Biochemist: The target is a flowering-plant acid phosphatase: MRLISPPRSVKLNLLNLIITATISLIEHRKVPLLLWYSIKRASAYIIVLSSYSAYGKYTPQNQWLEEELPKVNRRETPWLIVLMHSPWYNSYDYHYMEGETMRVMYESWFVKYKVDVVFAGHVHAYERSERISNIAYNILNGRCVPVRDLTAPVYITIGDGGNIEGLATNMTYPQPEYSAYREASFGHAIFDIKNRTHAYYGWHRNQDGYAVEADTMWFYNRYWHPVDDSTNPDS

The starting binder is a nanobody: QVQLVESGGGLVQSGDSLRLSCTASGRISDLLYVGWYRQAPGKRRELVADIDRDGDIYYADSVKGRFTISRDNTKDTVYLQMNSLKPEDTAVYYCNAGTPSSPDEYWGKGTQVTVSS

Computed backbone of the complex, before any changes:
């Protein structure tokens, strides 16, 4: 018998979480590791997916995720967070559209189970999407296009602080409608969960430290409070 | 601000029934969720039952089948009907709610339920 306490506040330092998920994805050279898993951190349920492992229908990762998402008890862990390596909604030229196959396989589940936010790396720059999905047939100029979807996650790419390749400098133009904010900078973020309905997100450029928030958002929980959170978050 | 006032607690015998009421100072239909927690001495506060905005109801395993949560939007009141009470149900019962306009959670002052064997 599991007792459910009131959901606790917690500050999630996204740099540490993304580093942990990224490290688990880069063992191919020495040991081939296929790593997907979930963890609970106070009021957050965090699902880690592997962009470098097989993810198509009938693969172990696909079957695992299909079984894992319904296990999430949004009364125990109101916040549902996904970490992955390769971003799906990426408007930079670098690694452009590399996530499309995985997105097609899993995006409808993220919407169905009301994932609050998805964090990715891989692209060495910053981007935060609108709440967006591309799961309904919506043709514009001969293409299916993403549409605003208040039930969908926000997708956030946070470039790591690595020095190997430098920043991704080339953005596609114009900025697509799915993109709420983008900046070719390295940074780090805190997802500050206040309660089951509200969280405060702040992203900081590495050179600015914690004193300056370069991009911010008040998140409203998709399960408990699925209203438009794209407006100014002045409470 | 939302004020929540619980009532209906008391001393009863094992096997008896009680109905708790939680009256909100505002419209209960505007709340994101409303429900009941309980806290026995020396224990952590635990979820008993709640109703979310869509009317989806949750019951803790320890009370499922014995307790029923309901709401009356015309009276802005949430009820917890507690049947087949056991000494293990002895606790202070707290009403809990949230609103779309504030990150704050709201709690009543609690009502004592004591079940003697």
């Amino acid at each position: 018998m599991r007792l459910i306490s009131p959901p606790r506040s917690v500050k999630l330092n996204l740099l540490n979480l993304i580093i942990t998920a990224t490290i688990s994805l880069i063992e191919h050279r020495k040991v081939p590791l296929l790593l997907w898993y979930s963890i609970k951190r106070a009021s957050a349920y965090i699902i880690v997916l592997s962009s470098y492992s097989a993810y198509g229908k009938y693969t172990p990762q696909n079957q695992w995720l299909e079984e894992e998402l319904p296990k999430v008890n949004r009364r125990e862990t109101p916040w549902l967070i996904v970490l992955m390596h390769s971003p799906w909604y990426n408007s930079y030229d670098y690694h452009y559209m590399e996530g499309e196959t995985m997105r097609v396989m899993y995006e409808s589940w993220f919407v169905k189970y009301k994932v609050d936010v998805v964090f990715a790396g891989h692209v060495h720059a910053y981007e935060r999407s609108e709440r967006i999905s591309n799961i309904a047939y919506n043709i514009l100029n001969g293409r299916c296009v993403p549409v605003r979807d208040l039930t969908a996650p926000v997708y956030i790419t946070i470039g790591d602080g690595g020095n190997i390749e430098g920043l991704a400098t080339n953005m596609t133009y114009p900025q697509p409608e799915y993109s709420a904010y983008r900046e070719a900078s390295f940074g780090h973020a805190i997802f500050d969960i206040k309660n089951r309905t509200h969280a405060y997100y702040g992203w900081h450029r590495n050179q600015d430290g914690y004193a300056v928030e370069a991009d911010t958002m008040w998140f409203y929980n998709r399960y408990w409070h699925p209203v438009d959170d794209s407006t100014n978050p002045d409470s | 601000q939302v004020q929540l006032v619980e009532s209906g607690g008391g001393l009863v015998q094992s096997g008896d029934s009680l109905r708790l009421s939680c009256t909100a100072s505002g419209r209960i239909s505007d709340l994101l969720y409303v429900g009941w927690y309980r806290q026995a001495p020396g224990k952590r506060r635990e979820l008993v039952a709640d109703i979310d905005r869509d009317g989806d109801i949750y019951y803790a395993d320890s009370v499922k089948g014995r307790f029923t949560i309901s709401r009356d939007n015309t009276k802005d009141t949430v009820y917890l009907q507690m049947n087949s009470l056991k000494p293990e149900d002895t606790a202070v019962y707290y009403c809990n709610a949230g609103t779309p306009s504030s990150p704050d959670e709201y709690w009543g002052k609690g009502t004592q339920v004591t079940v003697s064997s």

How does it sit, numbering each chain sequentially?

Structural biologist: Every structure and binding outcome here is computed rather than measured. The binder's framework lies along the target's N-terminal stretch, CDR2 surrounds target R75, and CDR1 and CDR3 meet target N195, R196, H198, W224 and H225.

Biochemist: Binder D104, in CDR3, has no stable target contact. Which way does D104P shift affinity?

Structural biologist: Sharply downward, in the prediction. No reliable binding pose emerges. Lost contacts cannot explain that; proline may distort the loop.

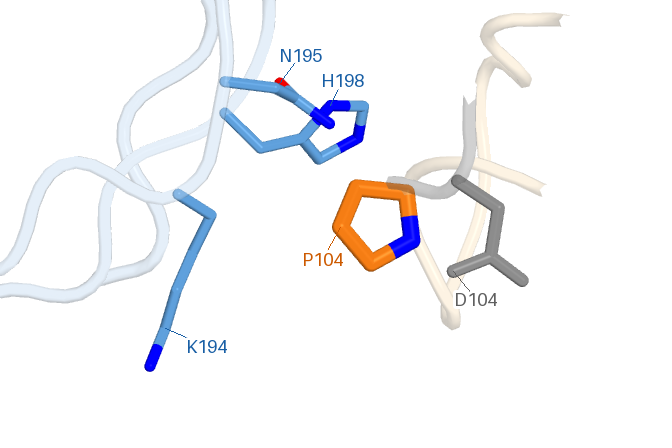
Binder D104P near target K194, N195 and H198, with the old side chain gray, the new one orange and target residues blue. Here and below, any dashes link polar atoms that lie close in one sampled model; a bond that most other predictions lack is treated as absent in the text.

Biochemist: In CDR1, L32 rests against target H225. Where does binding go with L32K?

Structural biologist: It is predicted to deteriorate badly, leaving the binder's placement uncertain. Charged lysine probably suits the histidine ring less well than nonpolar leucine.

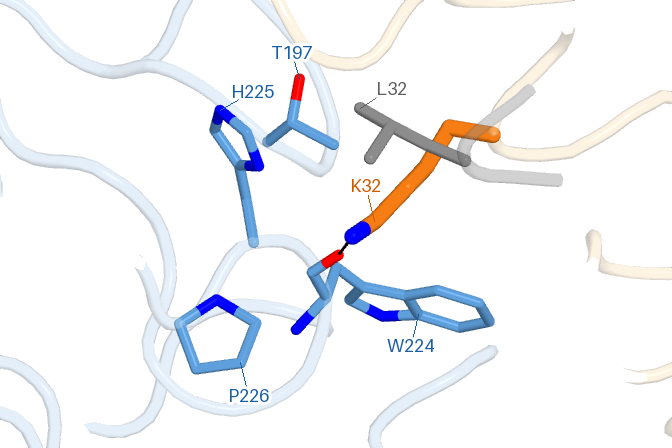
Binder L32K beside target W224, H225 and P226.

Biochemist: Y58, in CDR2, lies against target I4 and R75. Is Y58D an improvement or a regression?

Structural biologist: A large predicted regression, with no convincing complex. Aspartate could attract the arginine, but apparently cannot replace a broad ring covering both residues.

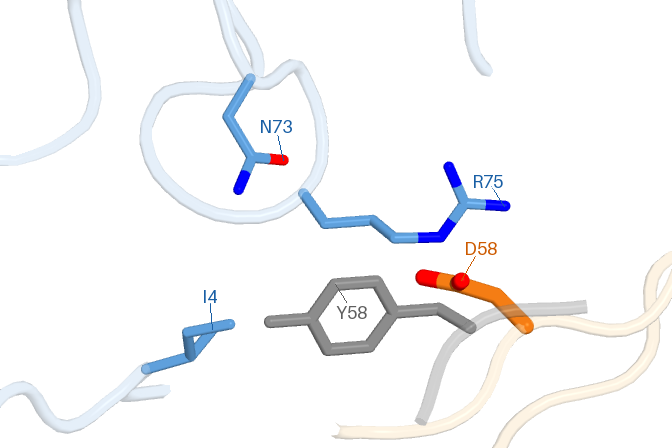
Binder Y58D with target I4, N73 and R75.

Biochemist: Take L32, on target H225, together with CDR3's N96, which grazes target R196. Would L32S+N96E tighten or loosen the grip?

Structural biologist: Loosen it greatly, as modelled. The mutant has no settled placement. Serine may give up nonpolar packing, though the glutamate could also be responsible.

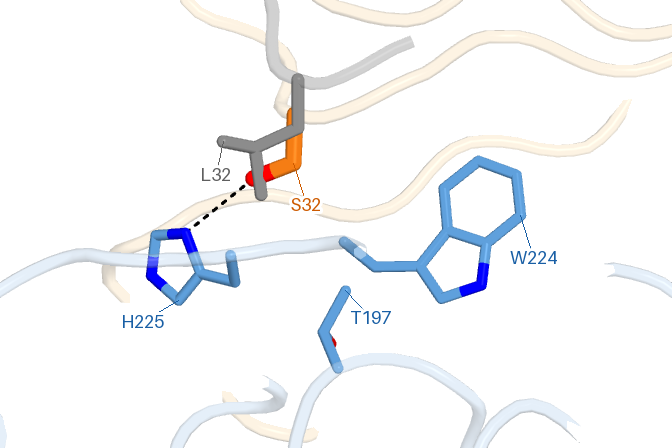
Binder L32S near target T197, W224 and H225.

Biochemist: D50, in CDR2, lies against target R75 in a salt bridge. What happens with D50F?

Structural biologist: Predicted binding falls steeply, and no dependable pose remains. Phenylalanine removes the charge pairing and may crowd the arginine.

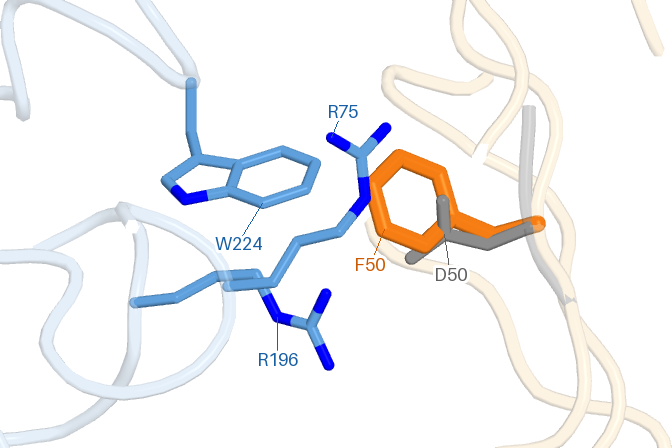
Binder D50F, overlaid on the parent's pose, with target R75, R196 and W224.

Biochemist: CDR2's R53 only brushes target H225 and V227. What does R53V do to the interaction?

Structural biologist: It tightens the modelled interaction, and this mutant becomes the parent sequence. Valine settles against target P226, whose nonpolar ring plausibly prefers a compact hydrophobic neighbour.

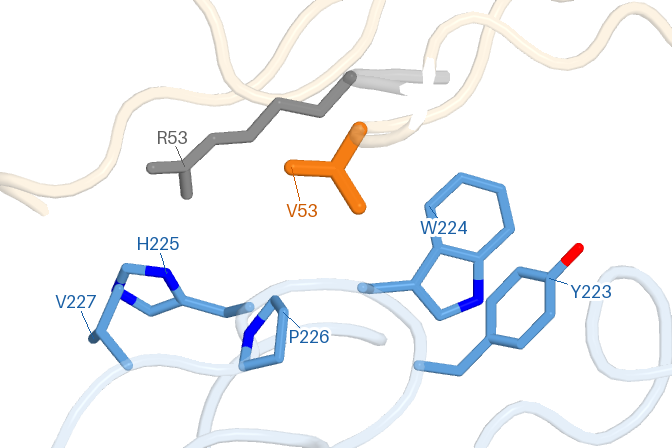
Binder R53V beside target H225, P226 and V227.

Biochemist: Also in CDR2, D56 now skims target R75, while Y58 covers target I4 and R75. Which way does D56W+Y58L move affinity?

Structural biologist: Far downward, by prediction, without a well-defined complex. Losing the tyrosine ring may matter, as may putting bulky tryptophan in place of an acid near the arginine.

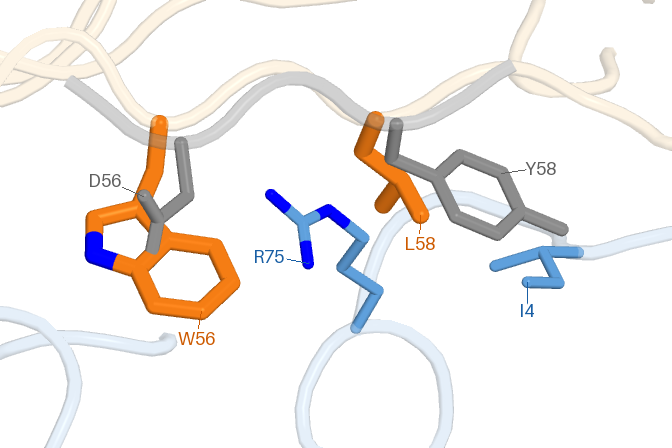
Binder D56W+Y58L, overlaid on the parent's pose, with target I4 and R75.

Biochemist: CDR2's D52 forms a salt bridge with target R75, hydrogen-bonds to target Y223 and touches target W224. How does binding respond to D52G?

Structural biologist: It is expected to deteriorate severely; the binder cannot be placed reliably. Glycine leaves no side chain to fill this spot and may make the loop too flexible.

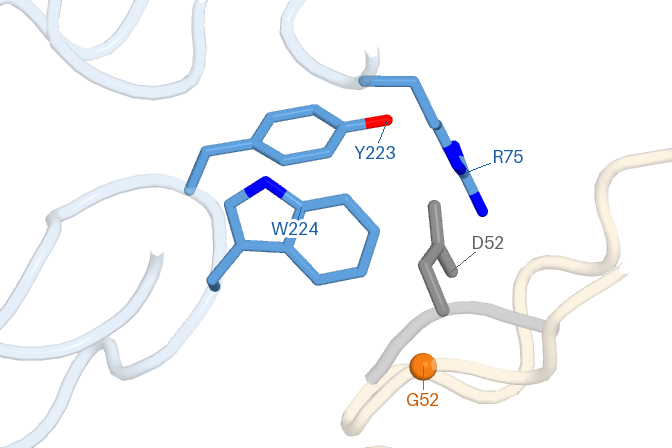
Binder D52G among target R75, Y223 and W224.

Biochemist: I57 in CDR2 grazes target R75, and P100 in CDR3 hardly reaches target H198 and H225. Is I57K+P100R an improvement or a regression?

Structural biologist: A predicted improvement, and both changes join the parent sequence. R100 lies against target H225, D228 and T231, makes backbone-mediated hydrogen bonds with target H225 and P226, and forms a salt bridge with D228. Binder K57 has no lasting contact, and binder D54 loses a salt bridge to target K114. Arginine's reach and charge look like the explanation, but neither change is tested alone.

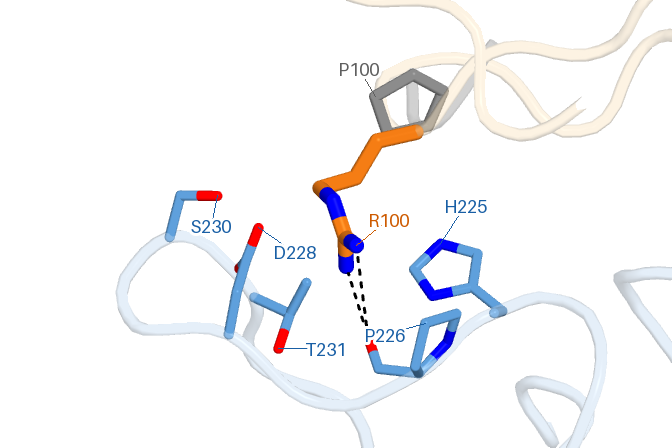
Binder P100R with target H225, P226, D228 and T231.

Biochemist: Binder V53 now sits against target W224 and P226. Would reverting it, V53R, tighten or loosen the grip?

Structural biologist: Loosen it, the prediction says, so valine stays. Arginine gains a salt bridge to target D228, and a few contacts form elsewhere. However, binder Y33 loses its hydrogen bond to target R196, and binder D52 loses its bridge to target R75 and its packing against target W224. The longer side chain seems to shift the interface at a net cost.

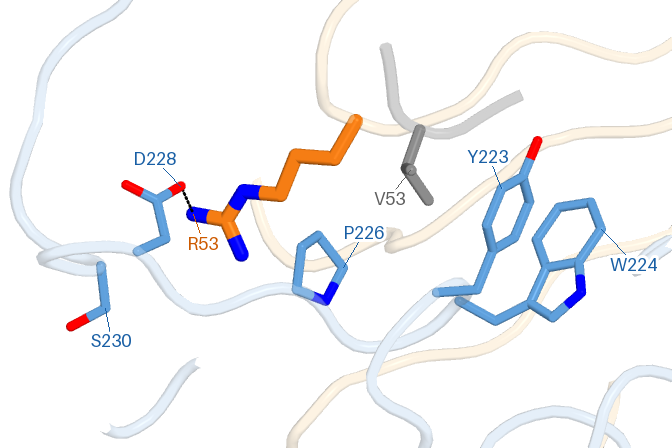
Binder V53R near target W224, P226 and D228.

Biochemist: CDR1's V34 makes no consistent contact, while D52 engages target R75, Y223 and W224. What happens with V34I+D52K?

Structural biologist: Predicted binding improves, and both changes enter the parent sequence. I34 stays off the interface. K52 lies along target R75, Y223 and W224 and hydrogen-bonds to the Y223 backbone. Meanwhile binder D56 takes over the salt bridge to target R75 and bonds to target Y223, though binder D50 and V53 lose some packing. Lysine's long chain may fill the spot while a neighbouring acid balances the charge; isoleucine could also help from within the fold.

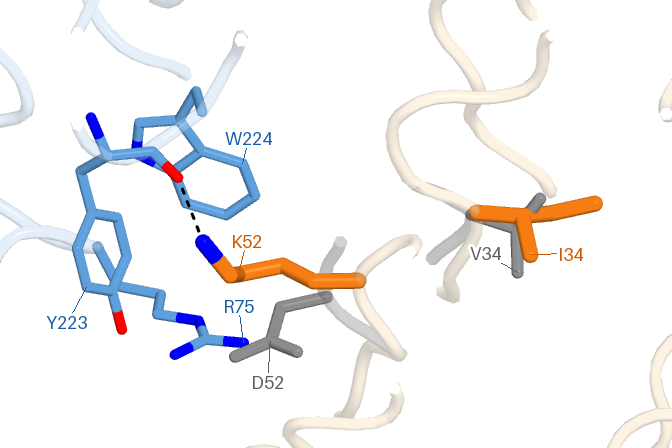
Binder V34I+D52K with target R75, Y223 and W224.

Biochemist: Y33, in CDR1, leans on target R196 and W224, and D50 still pairs with target R75. What does Y33A+D50T do to the interaction?

Structural biologist: It greatly loosens the computed interaction, leaving no trustworthy pose. Aromatic packing and a salt bridge disappear together, and either loss might be decisive.

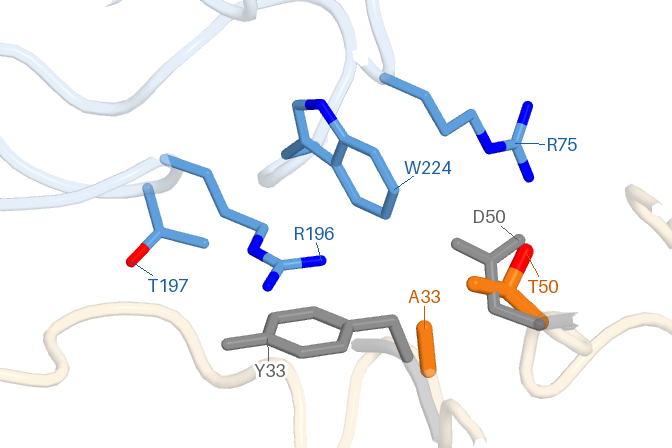
Binder Y33A+D50T, overlaid on the parent's pose, with target R75, R196 and W224.

Biochemist: With D50 bridging to target R75, and R100 holding target H225, P226 and D228, which way does D50V+R100E shift affinity?

Structural biologist: Steeply downward in the prediction, with the binder's position unresolved. Valine cannot pair with target R75, and glutamate may repel target D228; their effects cannot be separated here.

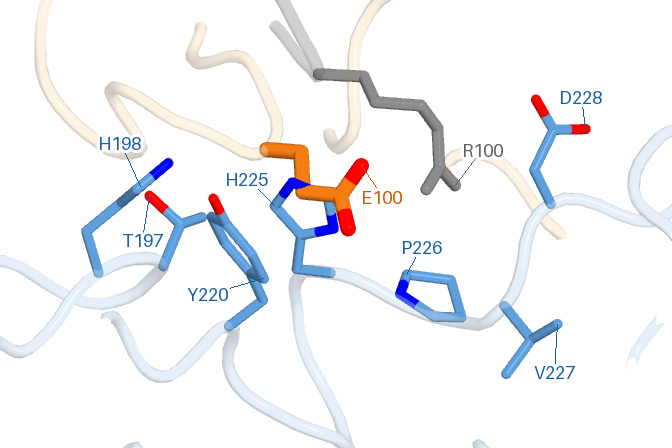
Binder R100E, overlaid on the parent's pose, with target H225, P226 and D228.

Biochemist: L32 touches target H225, while CDR3's P103 rests on target H198 and makes a backbone hydrogen bond to target N195. Where does binding go with L32F+P103A?

Structural biologist: It is predicted to deteriorate greatly. Yet F32 touches target H225 and P226, and A103 keeps proline's contacts. The losses lie elsewhere: binder K52 comes off target R75, and binder R100 loses its packing against target H225 and its bond to the target's P226 backbone. The larger ring may displace neighbours, or alanine may slacken CDR3.

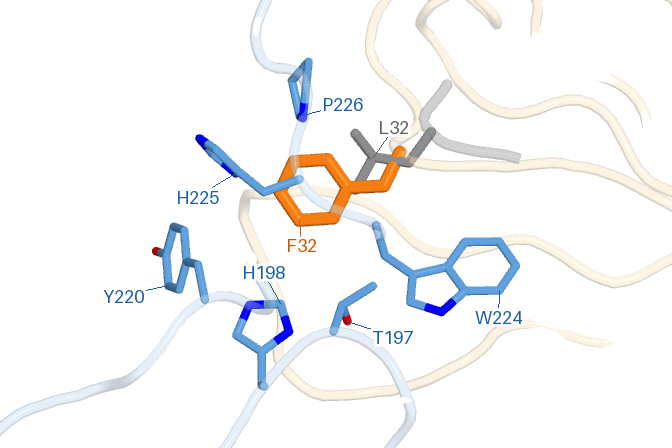
Binder L32F beside target W224, H225 and P226.

Biochemist: Which design comes out best overall?

Structural biologist: The one carrying V34I+D52K+R53V+I57K+P100R, which has a confidently modelled interface and is predicted to bind far better than the start: QVQLVESGGGLVQSGDSLRLSCTASGRISDLLYIGWYRQAPGKRRELVADIKVDGDKYYADSVKGRFTISRDNTKDTVYLQMNSLKPEDTAVYYCNAGTRSSPDEYWGKGTQVTVSS

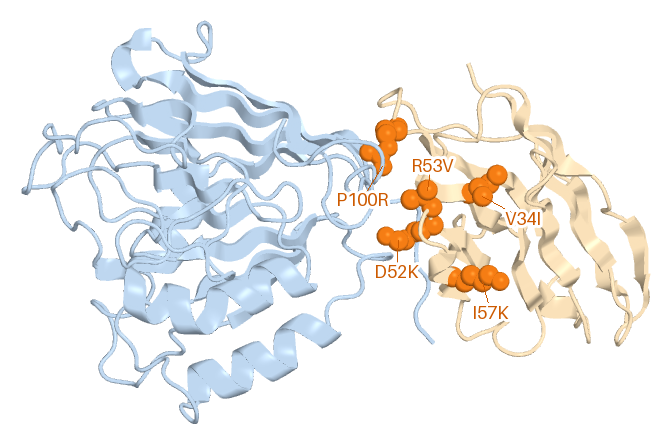
The final complex, with the target pale blue, the binder pale orange and side chains that differ from the start as orange spheres.

Biochemist: So what does this target want from a binder?

Structural biologist: Around target R75, the predictions favor acids at binder positions 50 and 56, an aromatic ring at 58, and lysine at 52 reaching target Y223 and W224. Along the target's W224 to D228 loop, they favor binder Y33, leucine at 32, a compact hydrophobe at 53 and a long, positive side chain at 100. Binder Y37, N96 and E105 supply polar partners for target R196, P103 meets target N195 and H198, and framework residues including L47 and W107 hold the target's N-terminal stretch, although the framework goes untested.

The predictions argue against proline at binder position 104, glycine at 52, lysine at 32, arginine at 53, and removing the acid at 50 or the ring at 58. They favor new contacts that keep target R75 and the W224 loop engaged together.